Biochemist: A methionine at the very start of the target chain sits in this site, a flexible hydrophobic residue among many charged ones. The target is a VapC45 PIN-like domain-containing protein from Burkholderiales, and the binder is a nanobody.

Target sequence: MNFLLDNNLPPQWAPALAEASQGVLAGRIGEVCHLRGRFPKNTDDIVWLRTLGEERDWAILSVDAFRKKNGAERQVIRQYGLSVFVLQSSWSSRKYWDKLSQLVLWWPRIVDQANTVERAAVEVPWRVSTRFKQL

Starting nanobody: QVQLVESGGALVQPGGSLRLSCAASGFTVSDKGVSWYRQAPGKEREWVAAILYYTGSGSYEDSVKGRFTISRDDARNTVYLQMNSLKPEDTAVYYCARRNPRGRRYVFYWGQGTQVTVSS

Predicted structure:
């Protein structure tokens, strides 16, 4: 599975997760990239979602649940069968290093879910001992 | 050589129960996630449930939640699908499958399937 971190996550987390995954997650991960490193600044969410959908085998790690009123982004996610992992709002109050360490604890579970469940669309709770919640 | 062999499909009445087995070889079910899919006549194959290798927990499609339970036996290298409160809509050929990376894409390893028929 290839992974894209959206604009609300630090860009340096993508190469950090990619490097940390090399040995122990070999053959389970393709690319780990950040939205800013893959697409021009100000690229519309619909545009990059469609691009990833056409490439196939992408999972998106996001803070945004794509809840715009017209539902266009969610429809693109459904149409292309993109896998989406949304950090619950409980993450937003946490400090940088707490978020990164918690994401590292979640990461093997995220990779497993994305590879095993087709079209995974879930929320990621703060507490790692809990299951993913269905979107 | 990765192989998956489904068994346990039968004719059952509505409200009945059935347990499907997926015997795996060429990989360890505790190292890779395994999914169940089903295909009803004239329909596309759809995902039903998966067992996650890292936690051992099950994930389910909404229409089967609370009725179906996925589990594994690591000693037998086998994945099970316990199906309770079966409905006519559950009638399908059931496949176990594993996704495997090949470059930037996945290749599926499929079993031959087992027929489940829910009919009075």

Structural biologist: The structures and binding effects here are all predictions, not experimental results. Numbering runs sequentially along each chain, without an antibody scheme, and every mutation is in the binder.

Biochemist: The first round combines Ile51Thr, Tyr54Phe and Ser59Thr in CDR2 with Arg99Lys in CDR3. What do the original residues touch?

Structural biologist: The start has no reliable placement on the target, so I can't say. The variant is predicted to bind worse. It can't be placed either, leaving the cause unclear. The start remains the template, the best design so far, on which each round builds.

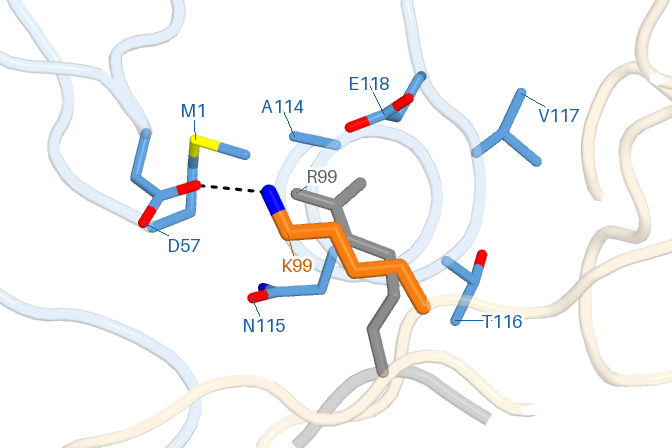
Arg99Lys near target Ala114, Asn115 and Glu118, with the old side chain gray, the new one orange and target residues blue. These views use one predicted model apiece and draw its polar contacts as dashes; the description keeps to bonds found in a majority of the models.

Biochemist: What about Ser35Arg, in CDR1?

Structural biologist: The serine's partners are likewise unknown. With arginine, the nanobody is predicted to bind worse, so serine stays. A long, charged side chain may be hard to accommodate, but there is no dependable structure to check.

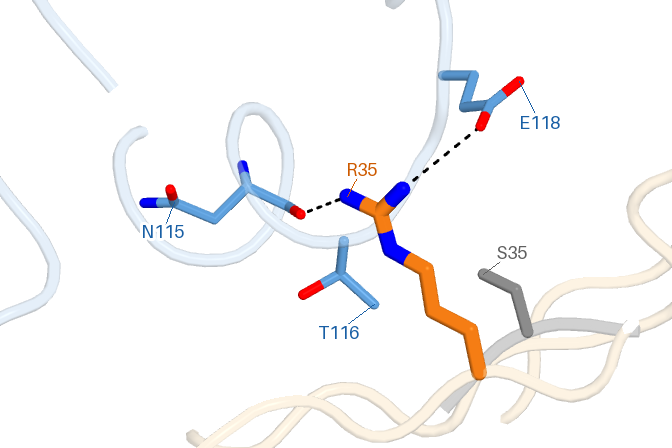
Ser35Arg beside target Asn115, Thr116 and Glu118.

Biochemist: And Tyr53Asn, which trades a CDR2 ring for a small amide?

Structural biologist: Again I have no starting contacts. This one is also predicted to bind worse and is dropped. Losing aromatic surface could matter, though its placement is too uncertain to tell.

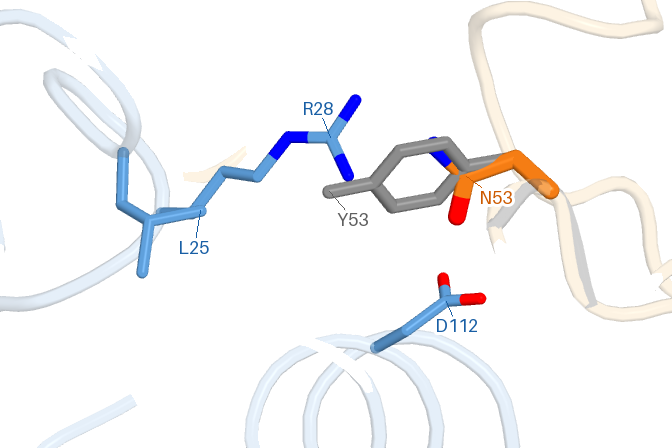
Tyr53Asn with target Leu25, Arg28 and Asp112.

Biochemist: Phe108Tyr adds a hydroxyl in CDR3. What follows?

Structural biologist: The phenylalanine has no assignable contacts. The mutant is predicted to bind far better and becomes the template. It adopts a defined position, with Tyr108 hydrogen bonding to target Glu118. A hydroxyl can donate to a carboxylate as a bare ring cannot, which probably helps anchor the nanobody.

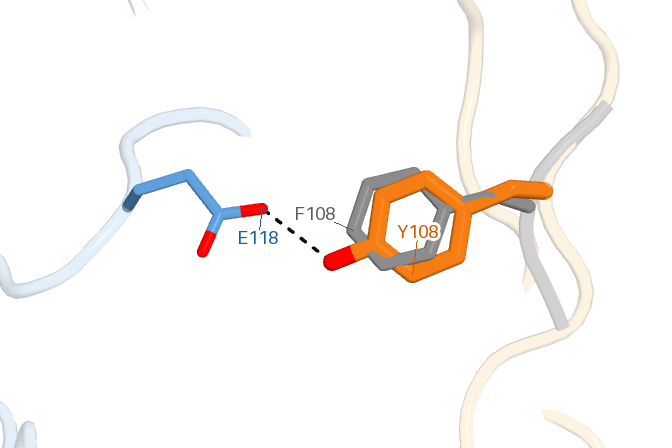
Phe108Tyr and target Glu118.

Biochemist: How does Pro101Phe fare, in the same loop?

Structural biologist: The proline rests against target Arg28. Its replacement is predicted to bind better and is carried forward. Phe101 contacts target Met1, Asn2, Arg28, Ile29, Gly30 and Asp57, and forms a main-chain hydrogen bond with the backbone of Gly27. Binder Lys32 also settles against Arg28. Proline lacks an amide hydrogen and restricts the loop, so removing it may matter as much as adding the ring.

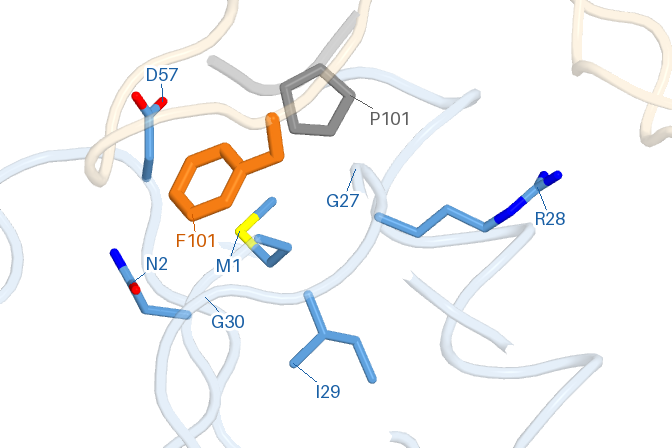
Pro101Phe among target Met1, Gly27, Arg28 and Ile29.

Biochemist: Now take Gly33Pro in CDR1, with Phe101Leu, Arg105Tyr and Tyr106Leu in CDR3.

Structural biologist: Gly33 grazes target Thr116, and Phe101 sits as just described. Arg105 hydrogen bonds to the backbone of target Glu55, close to the similarly charged Arg56. Tyr106 lies against target Met1, Asp57 and Asn115, hydrogen bonding to Asn115 and the Met1 backbone. The combination is predicted to bind far worse, and the template stands. No trustworthy complex remains, and no single mutation can be blamed.

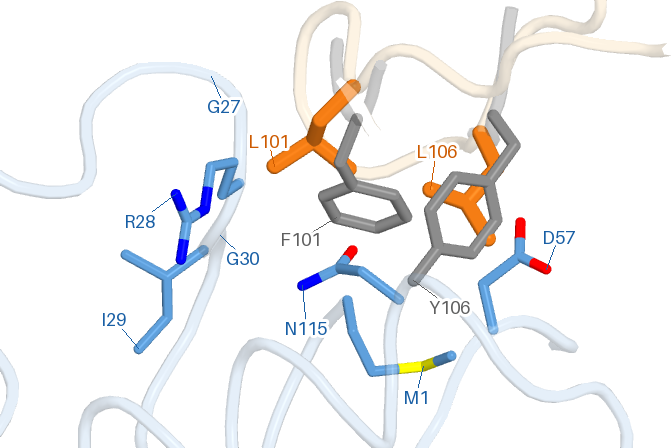
Phe101Leu and Tyr106Leu near target Met1, Ile29, Asp57 and Asn115.

Biochemist: What about Thr55Asp and Ser57Tyr in CDR2, together with Phe101Leu and Tyr106Phe?

Structural biologist: Thr55 touches target Arg109 and Thr130, Ser57 hydrogen bonds to the Thr130 backbone, and the CDR3 residues start as before. This set is predicted to bind better, so all four enter the template.

Asp55 forms a salt bridge with target Arg109, and Tyr57 leans on Arg131. Leu101 keeps Met1, Ile29 and the Gly27 bond. Phe106 retains the tyrosine's packing partners, exchanging its hydrogen bonds for one from its backbone to Asp57. Binder Arg104 trades a salt bridge with target Glu55 for backbone-mediated bonds to Asn2, Glu55 and Arg56, while Arg105 loses its Glu55 bond. The new charge pairing may help, but the round doesn't isolate it.

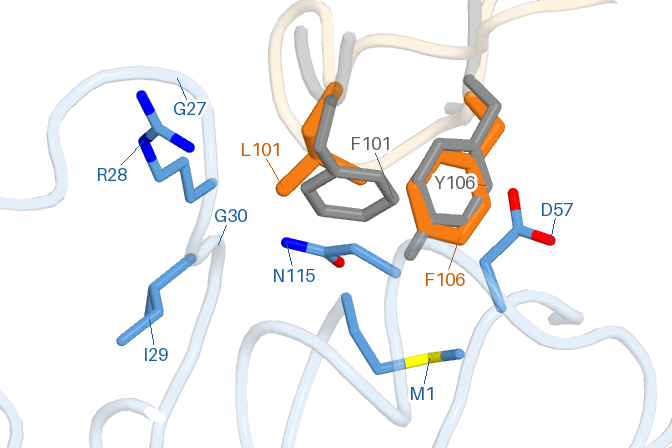
Phe101Leu and Tyr106Phe near target Met1, Gly27, Asp57 and Asn115.

Biochemist: What does Ala50Tyr do in CDR2?

Structural biologist: Alanine's methyl sits against target Thr116. The tyrosine version is predicted to bind far worse and is set aside. It does touch Thr116 and Val117 and hydrogen bond to Gln113, and binder Asp55 and Arg99 gain contacts too. However, framework Tyr37 loses its packing against target Glu118, and Trp47 against Val117 and Glu118. The larger ring probably pushes the framework away.

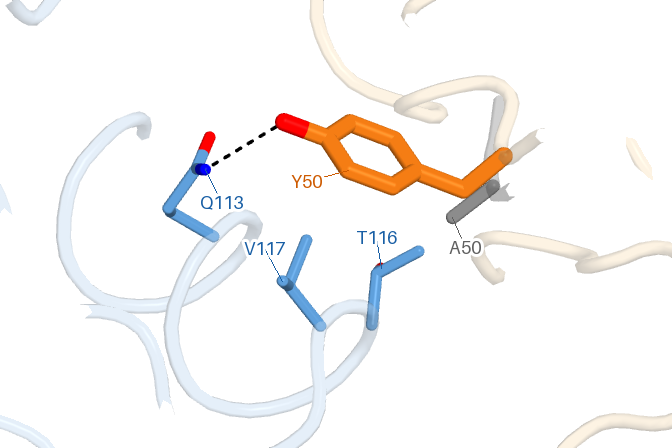
Ala50Tyr with target Gln113, Thr116 and Val117.

Biochemist: Tyr57Gly removes a whole side chain. What happens?

Structural biologist: That ring lies against target Arg131, and without it the design is predicted to bind about as well. Glycine only brushes Arg131, and the bond between binder Leu101 and target Gly27 disappears, suggesting neither interaction is essential. The template keeps Tyr57.

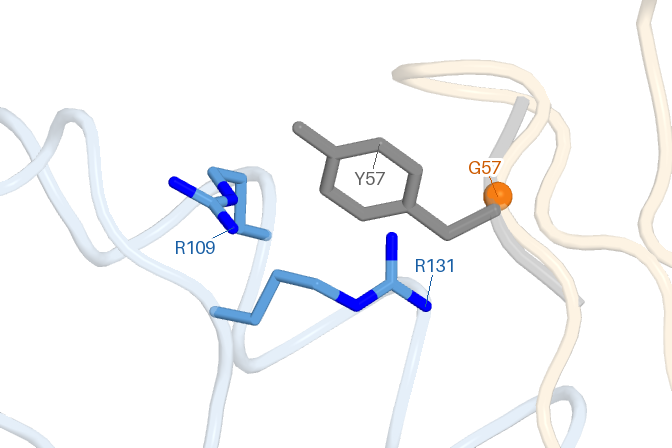
Tyr57Gly near target Arg109 and Arg131.

Biochemist: And Tyr54Ala, nearby?

Structural biologist: Tyr54 covers Pro108, Arg109 and Asp112 on a target helix, its backbone hydrogen bonding to Asp112. The alanine variant is predicted to bind worse, so tyrosine stays. Ala54 holds on to Asp112 alone, and the Leu101 bond to target Gly27 goes again. Since the previous round tolerates losing that bond, reduced coverage of the helix is the likelier cause.

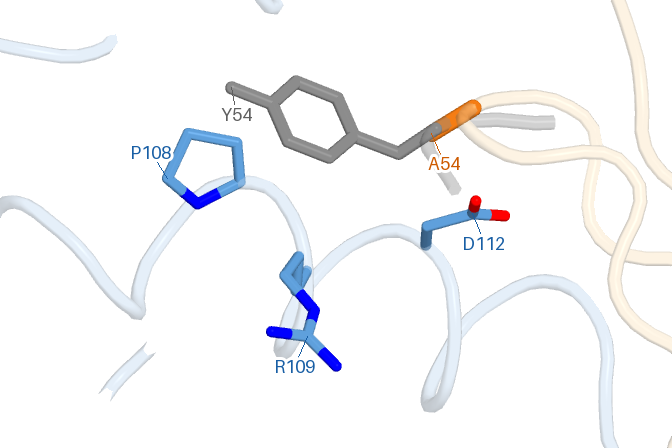
Tyr54Ala beside target Pro108, Arg109 and Asp112.

Biochemist: What is the effect of Gly33Asp?

Structural biologist: The glycine lightly touches target Asp112 and Thr116. With aspartate, the design is predicted to bind far worse and isn't kept. Asp33 finds no stable partner. Although binder Asp55 gains packing against target Arg109, Asp31 loses its salt bridge to target Arg28, and Tyr53 loses its Arg28 hydrogen bond and Asp112 packing. Added bulk may disturb both loops, perhaps compounded by repulsion from Asp112.

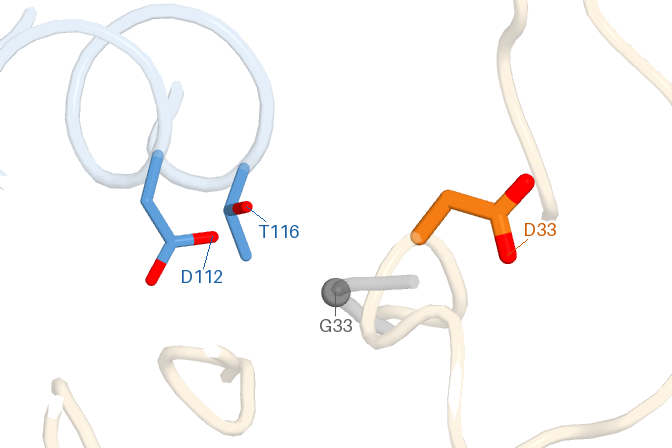
Gly33Asp with target Asp112 and Thr116.

Biochemist: Suppose Tyr53Phe comes with Arg99His, Arg104Gly and Arg105Phe.

Structural biologist: Tyr53 contacts and hydrogen bonds with target Arg28 and Asp112. The binder's arginines each pair with a target acid: Arg99 with Glu118, Arg104 with Glu31 and Arg105 with Asp57. The first two also bond to the target's backbone. This variant is predicted to bind far worse, leaving the template unchanged. It has no convincing placement. Stripping out those salt bridges is a plausible cause, but the individual effects can't be separated.

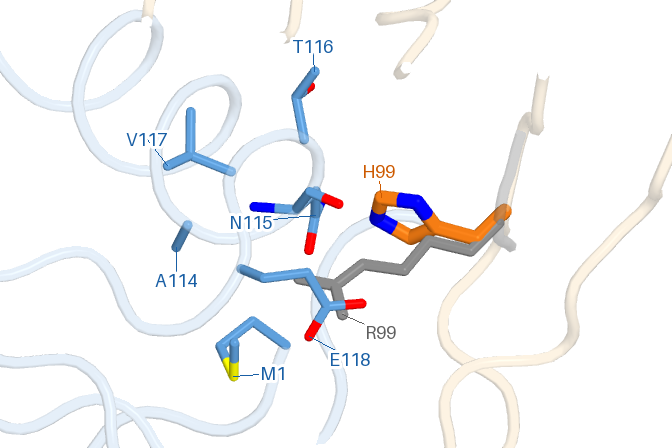
Arg99His, overlaid on the template's pose, near target Ala114, Asn115 and Glu118.

Biochemist: How about Leu101Val?

Structural biologist: Leucine touches target Met1 and Ile29 and bonds to Gly27. Predicted binding is essentially unchanged, and leucine stays. Valine keeps the backbone bond and contacts Arg28 and Ile29, while interactions shift around binder Trp47, Arg104 and Arg105. The position seems to accept hydrophobic side chains of different sizes.

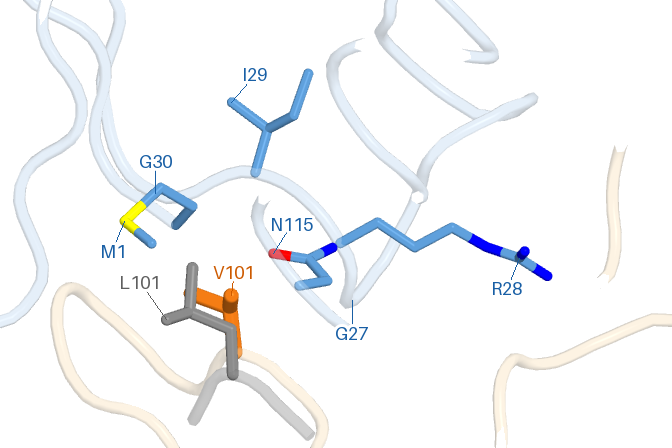
Leu101Val among target Met1, Gly27, Arg28 and Ile29.

Biochemist: What of Gly33Ile, Tyr53Trp, Tyr57Ser and Arg105Gly together?

Structural biologist: On the target, Gly33 skims Asp112 and Thr116, Tyr53 engages Arg28 and Asp112, Tyr57 meets Arg131, and Arg105 lies against Arg56 and Asp57. The mutant is predicted to bind far worse and is discarded. It can't be positioned reliably. The single mutations make position 33 a stronger suspect than 57, though the other two may contribute.

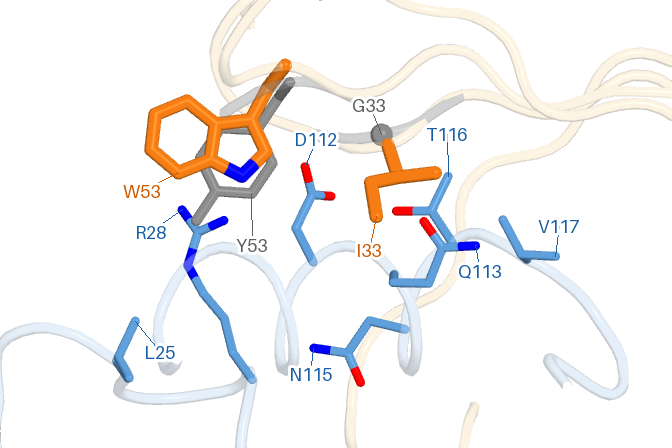
Tyr53Trp and Gly33Ile, overlaid on the template's pose, near target Arg28, Asp112 and Thr116.

Biochemist: And Ile51Tyr, in CDR2?

Structural biologist: Isoleucine hardly reaches target Thr116. The two designs are predicted to bind similarly, so the template holds. Tyrosine makes the same marginal contact, with some gains and losses at other binder residues. This side chain probably contributes little to the interface.

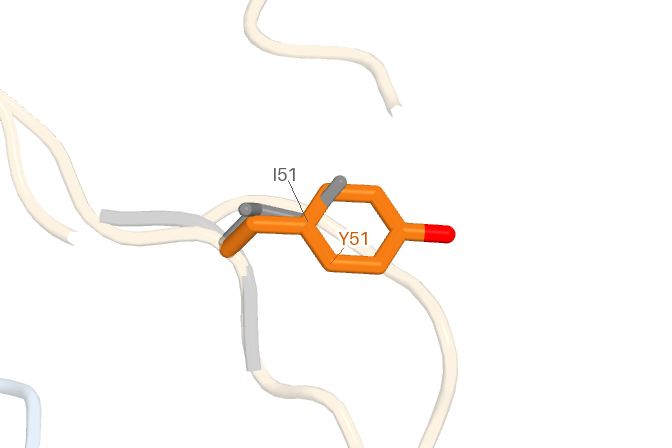
Ile51Tyr, with no target residue near enough to draw.

Biochemist: What does Gly33His give?

Structural biologist: Here again glycine starts in faint contact with target Asp112 and Thr116. The histidine variant is predicted to bind far worse, and glycine remains. There is no credible complex to inspect, but alongside the aspartate result, this suggests a need for glycine's small size or backbone freedom.

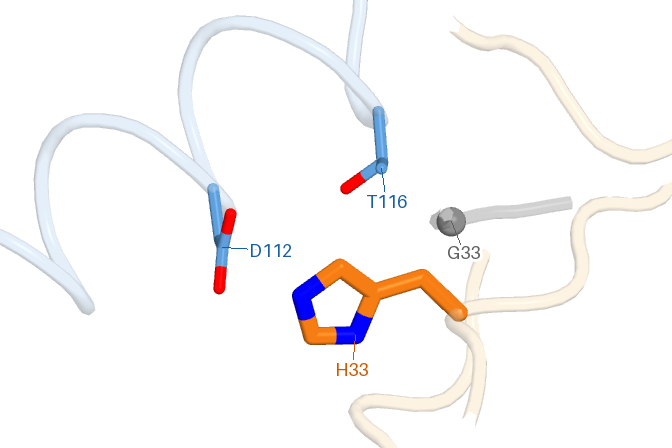
Gly33His with target Asp112 and Thr116.

Biochemist: Which design comes out best overall?

Structural biologist: The template from round seven, carrying Thr55Asp, Ser57Tyr, Pro101Leu, Tyr106Phe and Phe108Tyr. It is predicted to bind far better than the start, with a confidently modelled interface.

Its sequence: QVQLVESGGALVQPGGSLRLSCAASGFTVSDKGVSWYRQAPGKEREWVAAILYYDGYGSYEDSVKGRFTISRDDARNTVYLQMNSLKPEDTAVYYCARRNLRGRRFVYYWGQGTQVTVSS

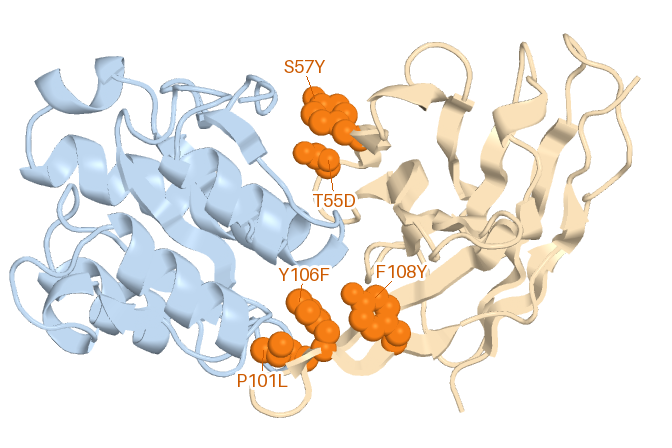
The whole final complex, with the target pale blue, the binder pale orange and side chains that differ from the start as orange spheres.

Biochemist: So what does this target want from a binder?

Structural biologist: The predictions favor polar partners around target Glu118, most clearly the hydroxyl of Tyr108, joined by Tyr37 and Arg99. Near target Met1, they favor a hydrophobic residue in place of proline at binder position 101. The better designs also keep an aromatic ring at 106 and arginines at 104 and 105 facing acidic residues, though no round isolates these.

In CDR2, they favor tyrosines at 53 and 54, spanning target Arg28 and the helix around Asp112. Binder Asp31 and Asp55 complement target Arg28 and Arg109, while binder positions 51 and 57 look tolerant.

Where the binder approaches target Thr116, they favor keeping Gly33, Ser35 and Ala50 small. The changes to avoid, on these predictions, are adding bulk at those three positions, removing the ring at 53 or 54, and probably replacing the CDR3 arginines wholesale.